User: I have a 90-residue minibinder and its target, an ankyrin repeat protein.

Target: MAPNPYLLAADDPQGLLALLVEDPSLAPRQDEHGYSLVHAAASYNHLALLRALVRDFKVPVDLRDEDGETALFVVETVDAARVLVEELGLDPKLQNEEGQTAREKIESEEDWPLVAEYLLSLEEGGPEPSSSSASNGAANGAVNGAEETGMELPPPPEGLR

Starting design: MSLYEKGLEKFGSEEGLFKEVKAEAAYFKLLVKKGSKEEIKKAEERMRIARELSEEIIKKMGDEELMKQLRRAARALRRHASLLEAKAAQ

Computed backbone of the complex, before any changes:
Amino acid sequence: MAPNPYLLAADDPQGLLALLVEDPSLAPRQDEHGYSLVHAAASYNHLALLRALVRDFKVPVDLRDEDGETALFVVETVDAARVLVEELGLDPKLQNEEGQTAREKIESEEDWPLVAEYLLSLEEGGPEPSSSSASNGAANGAVNGAEETGMELPPPPEGLR
Amino acid sequence: MSLYEKGLEKFGSEEGLFKEVKAEAAYFKLLVKKGSKEEIKKAEERMRIARELSEEIIKKMGDEELMKQLRRAARALRRHASLLEAKAAQ
Repeated sequence: MAPNPYLLAADDPQGLLALLVEDPSLAPRQDEHGYSLVHAAASYNHLALLRALVRDFKVPVDLRDEDGETALFVVETVDAARVLVEELGLDPKLQNEEGQTAREKIESEEDWPLVAEYLLSLEEGGPEPSSSSASNGAANGAVNGAEETGMELPPPPEGLR
Repeated sequence: MSLYEKGLEKFGSEEGLFKEVKAEAAYFKLLVKKGSKEEIKKAEERMRIARELSEEIIKKMGDEELMKQLRRAARALRRHASLLEAKAAQ
């Protein structure tokens, strides 16, 4: 079976990179909902993949899904947000179809307050250089992103049965 | 009764359903990253229910902020359920 590149972006970013070397035309593709490999890399916090997609495979950093949302809307760590904005040049003020920036949406959802704080700092004149006090990135990586480290999975949510 | 209506009954409100849909999406995302074949197989019925529920939610109309948020959470749930199904098929 042909590998699913969106699964590879989430689960096996090195395997995706190998696939993209063989078939670069896959790199800029978006599915029927506008989801892209850039969104997947950002969502699953695969920063090296994220850089490679944009820099090496020349995928636009600002691809928009069906809601008008760029990958910045789906990050869960300050490190991913910083890579998108500061390294890859994504405009953090781009709005979704409802007129919200990523900061406004992430802030309203309250799941990732350190990401919202980082993005707000960009609106107020830019972040401090990471060398001075990148505590947001460390805290996000240590605290909010820690779910990936469990040897045992948490209990599932209740669901509908 | 639709899955959406069952969800409203079980979780008490659109806000309760929204929180559940977010939790389901996060759980499937975790299974894509770290789930064993056995854990993923045990989640197959949940994957089917999540896809149906997410499609029902995505079709809902309304411009209220909570409904917009619920539709977006449902799209995330659909995405992660699809990835988990692909992983289960490996």

How does the design sit on the target?

Reply: The binder's first three helices gather around the target's proline-rich tail, from Leu153 to Arg161. Helix 2 also reaches target Tyr44, while helix 4 lays arginines along the target's acidic loops and ends against its Leu7. The structures and outcomes here all come from computation, with nothing measured in an assay. Each candidate is compared with the best design so far, the template.

User: With K29E, is binding tightened or loosened?

Reply: Greatly loosened, by the look of the prediction. Binder Lys29, on helix 2, hydrogen bonds to target Ser43, rests against Tyr44 and forms a salt bridge with Glu76. With glutamate, no reliable binding arrangement emerges, plausibly because attraction to Glu76 turns into repulsion. Lys29 stays.

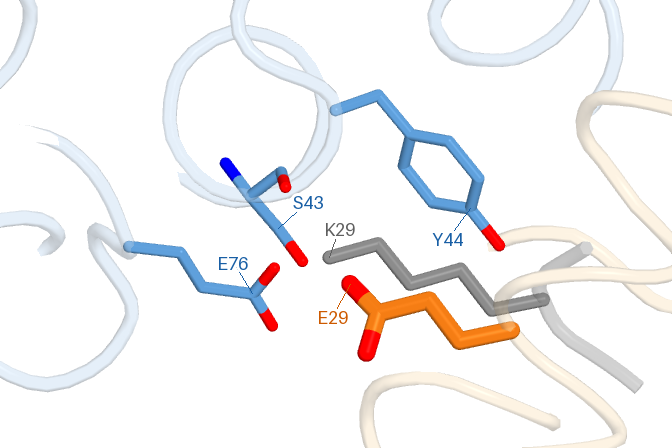
K29E overlaid on the template's pose near target Ser43, Tyr44 and Glu76, with the old side chain gray, the new one orange and target residues blue. Dashes in these pictures mark polar contacts in a single prediction; the text goes by what most predictions agree on, which may be fewer bonds.

User: How does L53E stack up against the template?

Reply: Roughly level in predicted binding, so it is not adopted. On helix 3, leucine's nonpolar contact with target Leu160 gives way to packing and a salt bridge with Arg161. Elsewhere, binder Ile57 takes over from Ile49 against Leu160, and binder Arg78 loses its salt bridge to target Glu66. The gains and losses may cancel.

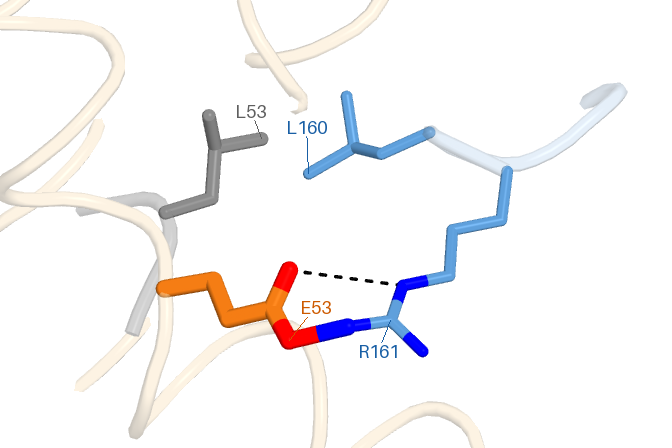
L53E beside target Leu160 and Arg161.

User: Where does L31F stand relative to the template?

Reply: Far behind it, as modelled. Binder Leu31, on helix 2, lies against target Leu153, and the phenylalanine candidate cannot be placed with confidence. Both side chains are hydrophobic, so the larger, rigid ring may simply be the wrong shape for this space. Leu31 is retained.

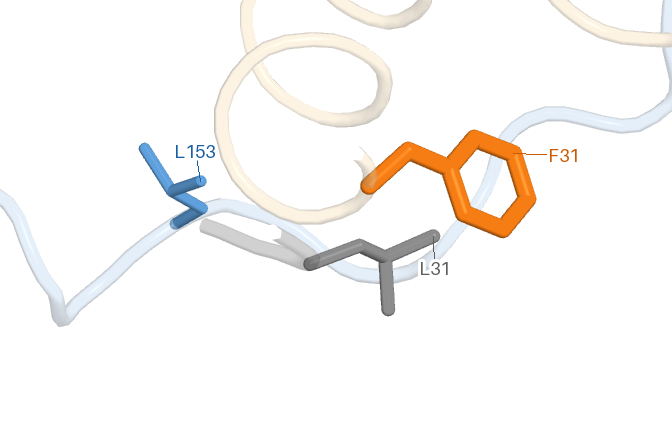
L31F beside target Leu153.

User: Is the R79Y candidate a weaker or stronger partner?

Reply: Apparently neither, in the prediction, and the template stands. Binder Arg79, on helix 4, leans on target Tyr35 and pairs with target Asp31. Tyrosine gives up the salt bridge but preserves the Tyr35 contact, suggesting that packing matters more here than positive charge.

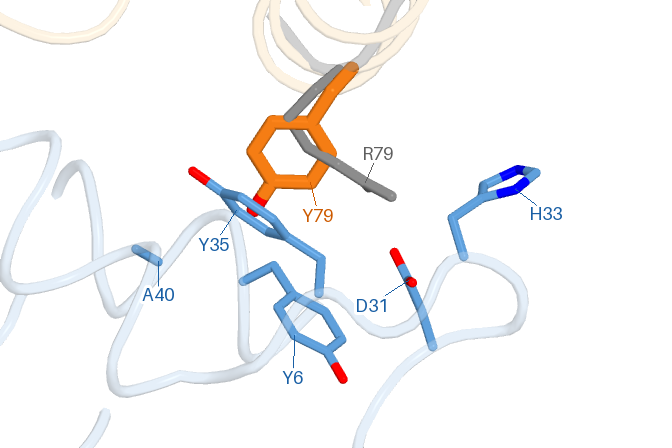
R79Y among target Tyr6, Asp31, His33 and Tyr35.

User: Is A86T harmful or helpful?

Reply: Helpful, the prediction says. Near the end of helix 4, alanine only grazes target Asn4 and Leu7, whereas threonine settles against Leu7. Its branched side chain probably fills space that alanine leaves open, although binder Leu83 loses touch with target Tyr44. This candidate becomes the template.

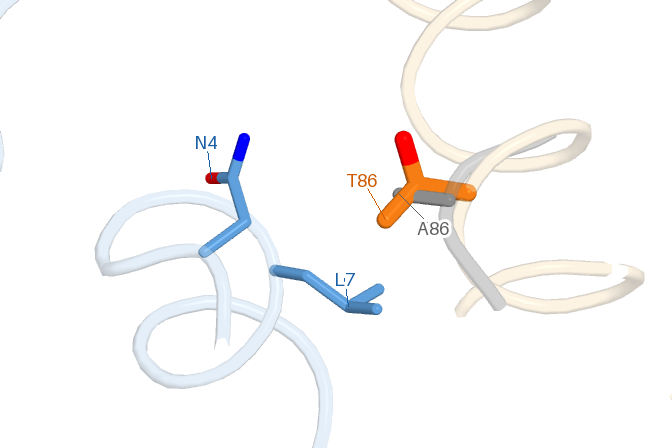
A86T beside target Asn4 and Leu7.

User: Does L83K tighten or loosen the modelled complex?

Reply: It loosens it severely. Binder Leu83, on helix 4, nestles against target Tyr6 and Leu7, and with lysine there is no convincing docked structure. Burying a charge against those largely nonpolar side chains is likely to be costly. The template keeps leucine.

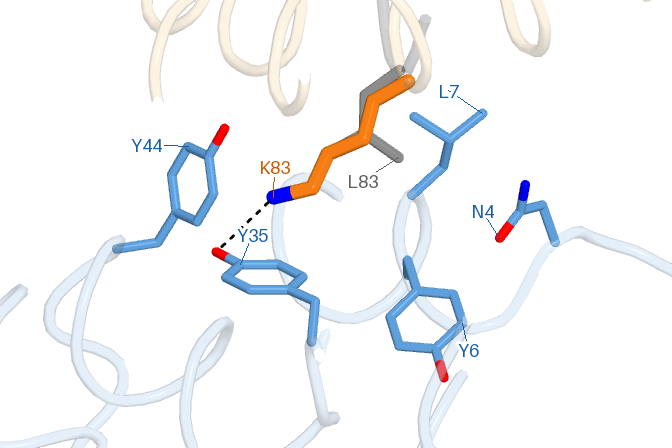
L83K among target Tyr6, Leu7, Tyr35 and Tyr44.

User: Does E24A make binding tighter or looser?

Reply: Seemingly neither, as computed. Binder Glu24, on helix 2, touches target Pro157 and hydrogen bonds to the Gly159 backbone, while alanine makes no lasting contact. The binder shifts: its Lys10 and Arg46 lose hydrogen bonds to the tail, and its Lys68 gains a salt bridge with target Glu98, which may partly compensate. The substitution is not carried forward.

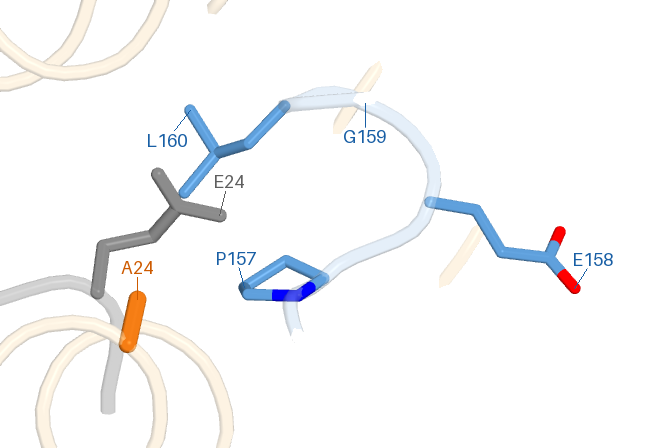
E24A beside the target's tail from Pro157 to Leu160.

User: How does R46K compare with the template on binding?

Reply: It is predicted to come out ahead. From helix 3, arginine hydrogen bonds to the backbone of target Pro157, while lysine bonds to that of Glu158. The charge is unchanged, and the slimmer side chain may fit the tail more easily, though the contacts alone do not explain the gain. Lys46 joins Thr86 in the template.

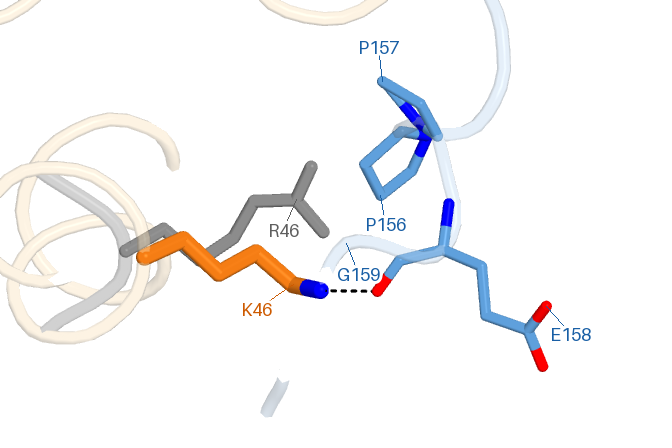
R46K beside the target's tail from Pro156 to Gly159.

User: Where does F11Y place against that template?

Reply: Behind it in predicted binding. Binder Phe11, on helix 1, lies over target Gly159 and Leu160. Tyrosine exchanges that packing for a hydrogen bond to the Gly159 backbone, and binder Leu31 parts from target Leu153. A hydroxyl must shed water to make such a bond, so it may not repay the lost packing. Phe11 stays.

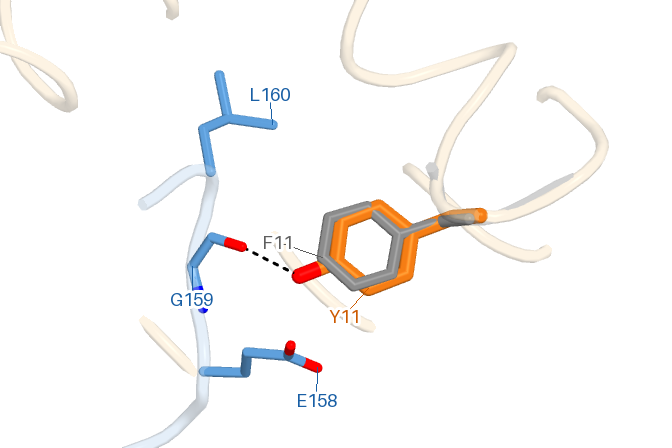
F11Y beside target Glu158, Gly159 and Leu160.

User: Does H80F make a weaker or stronger partner?

Reply: A stronger one, it appears from the model. Binder His80, on helix 4, both touches and hydrogen bonds to target Tyr44. Phenylalanine keeps the packing, while Tyr44 gains a hydrogen bond to the backbone of binder Lys29 and loses contact with binder Val32. A less polar ring may seat this tyrosine better. Phe80 is carried forward.

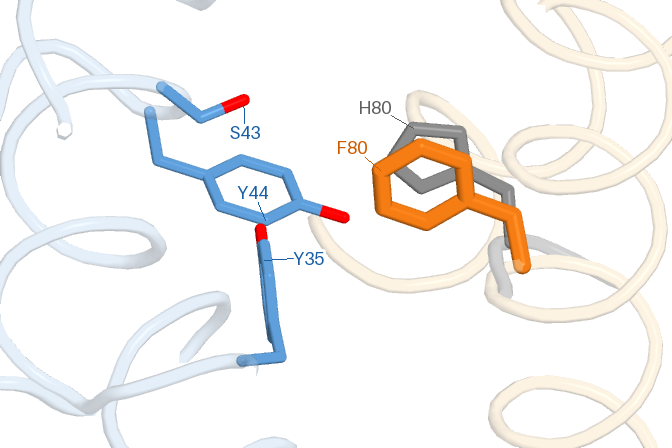
H80F beside target Tyr35, Ser43 and Tyr44.

User: Does K33E harm or help?

Reply: It is predicted to help, and it enters the template. This helix 2 position rests on target Tyr44 with either side chain, and binder Lys29 loses a hydrogen bond to target Ser43, so the contacts offer no clear reason. One possibility is that glutamate eases repulsion among the binder's nearby lysines.

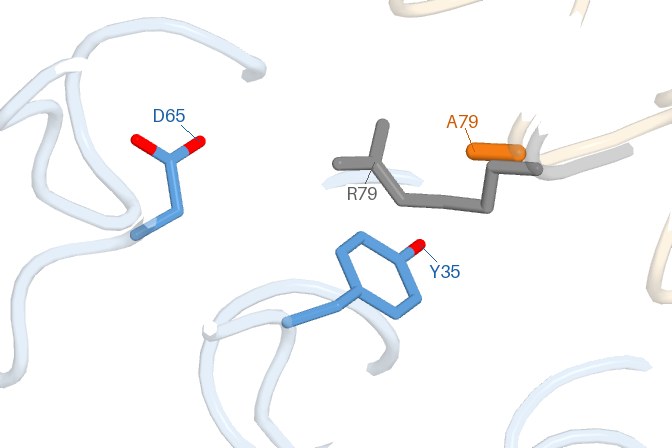
R79A beside target Tyr35 and Asp65.

User: Hold on, the order matters: R79A comes before K33E. On the template as it stands just after H80F, is R79A harmful or helpful?

Reply: Very harmful, as modelled. Alanine on helix 4 cannot maintain arginine's packing against target Tyr35. Binder Lys22 also loses a hydrogen bond to the backbone of target Glu109, while binder Glu24 gains one to that of Gly159. Since tyrosine is tolerated here, the missing bulk is the likely problem. Arg79 stays, and it is against this unchanged template that K33E is predicted to tighten the complex and is adopted.

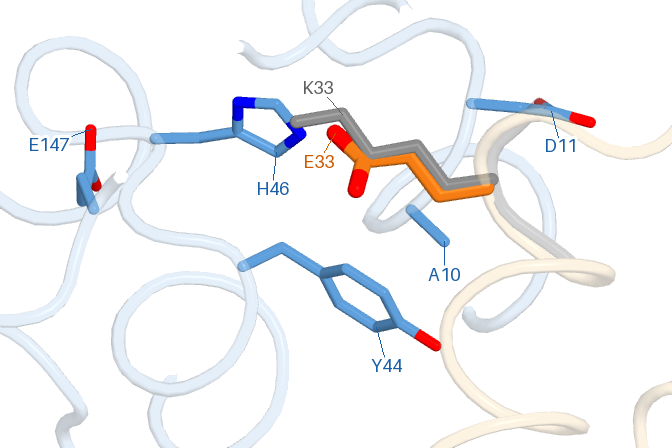
K33E among target Ala10, Asp11, Tyr44 and His46.

User: With R78I on the new template, is binding tightened or loosened?

Reply: Sharply loosened, going by the prediction. Binder Arg78, on helix 4, lies against target His33, hydrogen bonds to it and forms a salt bridge with Glu66. Isoleucine holds no steady contact, presumably being too short and nonpolar for those partners. Other contacts rearrange, including the loss of binder Lys68's salt bridge to target Glu98. Arg78 is kept.

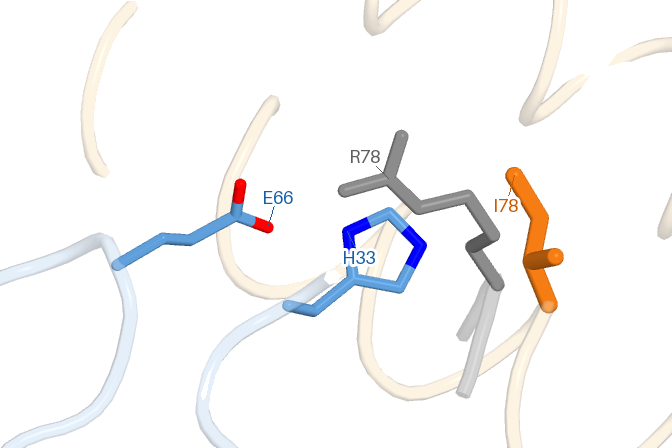
R78I beside target His33 and Glu66.

User: How does R79E stack up against the template?

Reply: Far behind in predicted binding, so it is dropped. In this template, binder Arg79 meets target Tyr35 and pairs with Asp65. With glutamate, the binder finds no dependable placement. Taken with tyrosine and alanine, this suggests that positive charge is optional here, but a smaller side chain is costly, and an acidic one may also repel Asp65.

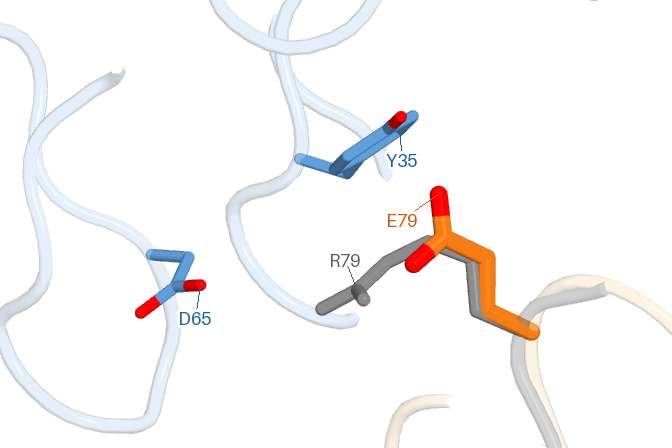
R79E overlaid on the template's pose near target Tyr35 and Asp65.

User: Where does T86Q stand relative to the template?

Reply: About level, as computed. Threonine's contact with target Leu7 is replaced by a hydrogen bond from glutamine to target Asn4. The end of helix 4 seems able to use either interaction, each offering more than the original alanine's glancing touch. Thr86 remains.

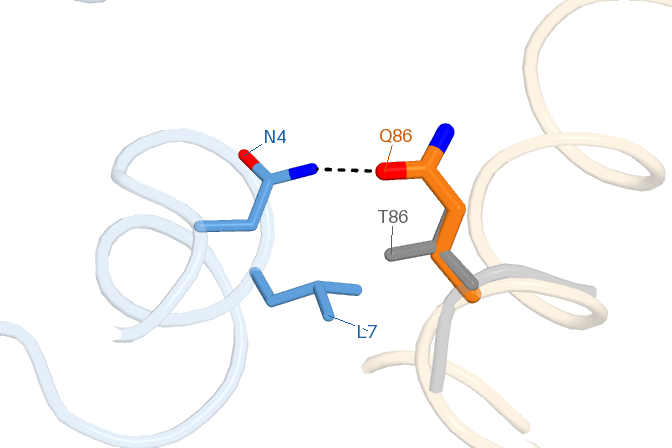
T86Q beside target Asn4 and Leu7.

User: Is the V32H candidate a weaker or stronger partner?

Reply: Much weaker, the model suggests. Binder Val32, on helix 2, only brushes target Leu7, Ala10, Asp11 and Tyr44. Histidine presses on Leu7 and Ala10, but binder Leu83 loses Leu7, and the backbone of binder Lys29 loses its hydrogen bond to Tyr44. The ring seems to crowd out more useful interactions, and valine stays.

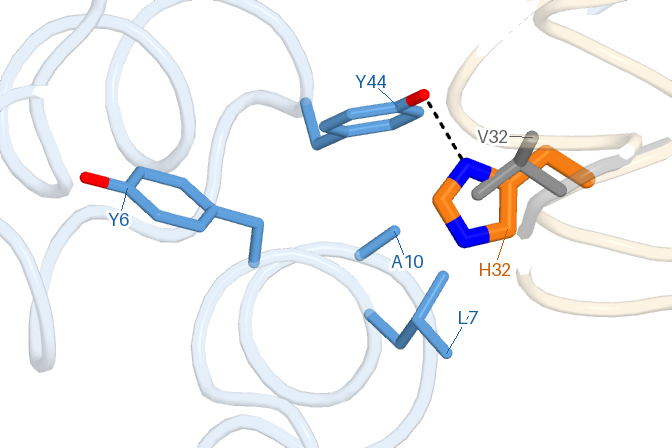
V32H among target Tyr6, Leu7, Ala10 and Tyr44.

User: Is V32R harmful or helpful?

Reply: Severely harmful, by prediction. In place of valine's light contacts, there is no trustworthy bound arrangement at all, even with target Asp11 nearby as a possible charge partner. As with histidine, the likely trouble is a large polar side chain in a tight space. The template is unchanged.

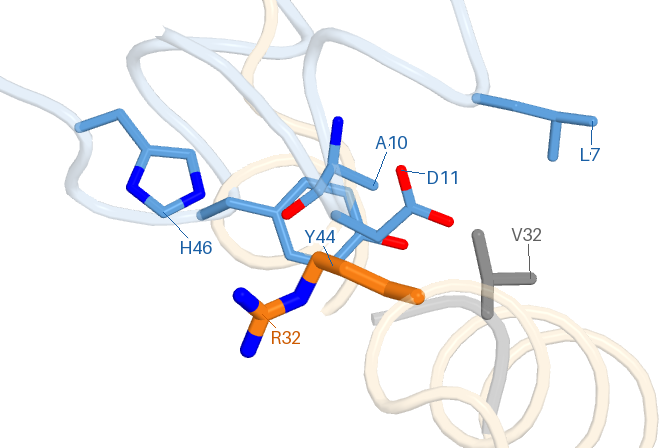
V32R overlaid on the template's pose near target Leu7, Ala10, Asp11 and Tyr44.

User: Which design is best overall?

Reply: The one carrying K33E/R46K/H80F/A86T. It is predicted to bind far better than the starting design, with a confidently modelled interface. In this structure, binder Lys46 bonds to the backbone of target Pro157, so its exact partner on the tail appears to vary.

Final design: MSLYEKGLEKFGSEEGLFKEVKAEAAYFKLLVEKGSKEEIKKAEEKMRIARELSEEIIKKMGDEELMKQLRRAARALRRFASLLETKAAQ

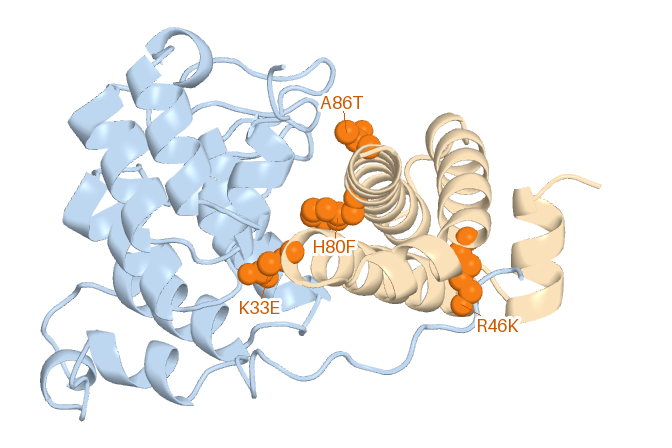
The whole final complex, with the target pale blue, the binder pale orange and side chains that differ from the start as orange spheres.

User: What does this target want from a binder?

Reply: The predictions favor long, positive side chains at binder positions 29 and 78, facing target Glu76 and Glu66. They favor nonpolar packing from binder Phe11 and Leu31 near the tail and Leu83 against target Leu7, along with phenylalanine at 80. Position 79 appears to need enough bulk to reach target Tyr35, from arginine or tyrosine. Lysine is preferred to arginine at 46, glutamate to lysine at 33, and either threonine or glutamine serves at 86. Positions 24 and 53 tolerate the substitutions tried.

The predictions argue against acidic residues at binder positions 29 and 79, alanine at 79, isoleucine at 78, lysine at 83, an added hydroxyl at 11, an aromatic ring at 31 and large polar side chains at 32. A new contact seems worth having only when it outweighs the ones it displaces.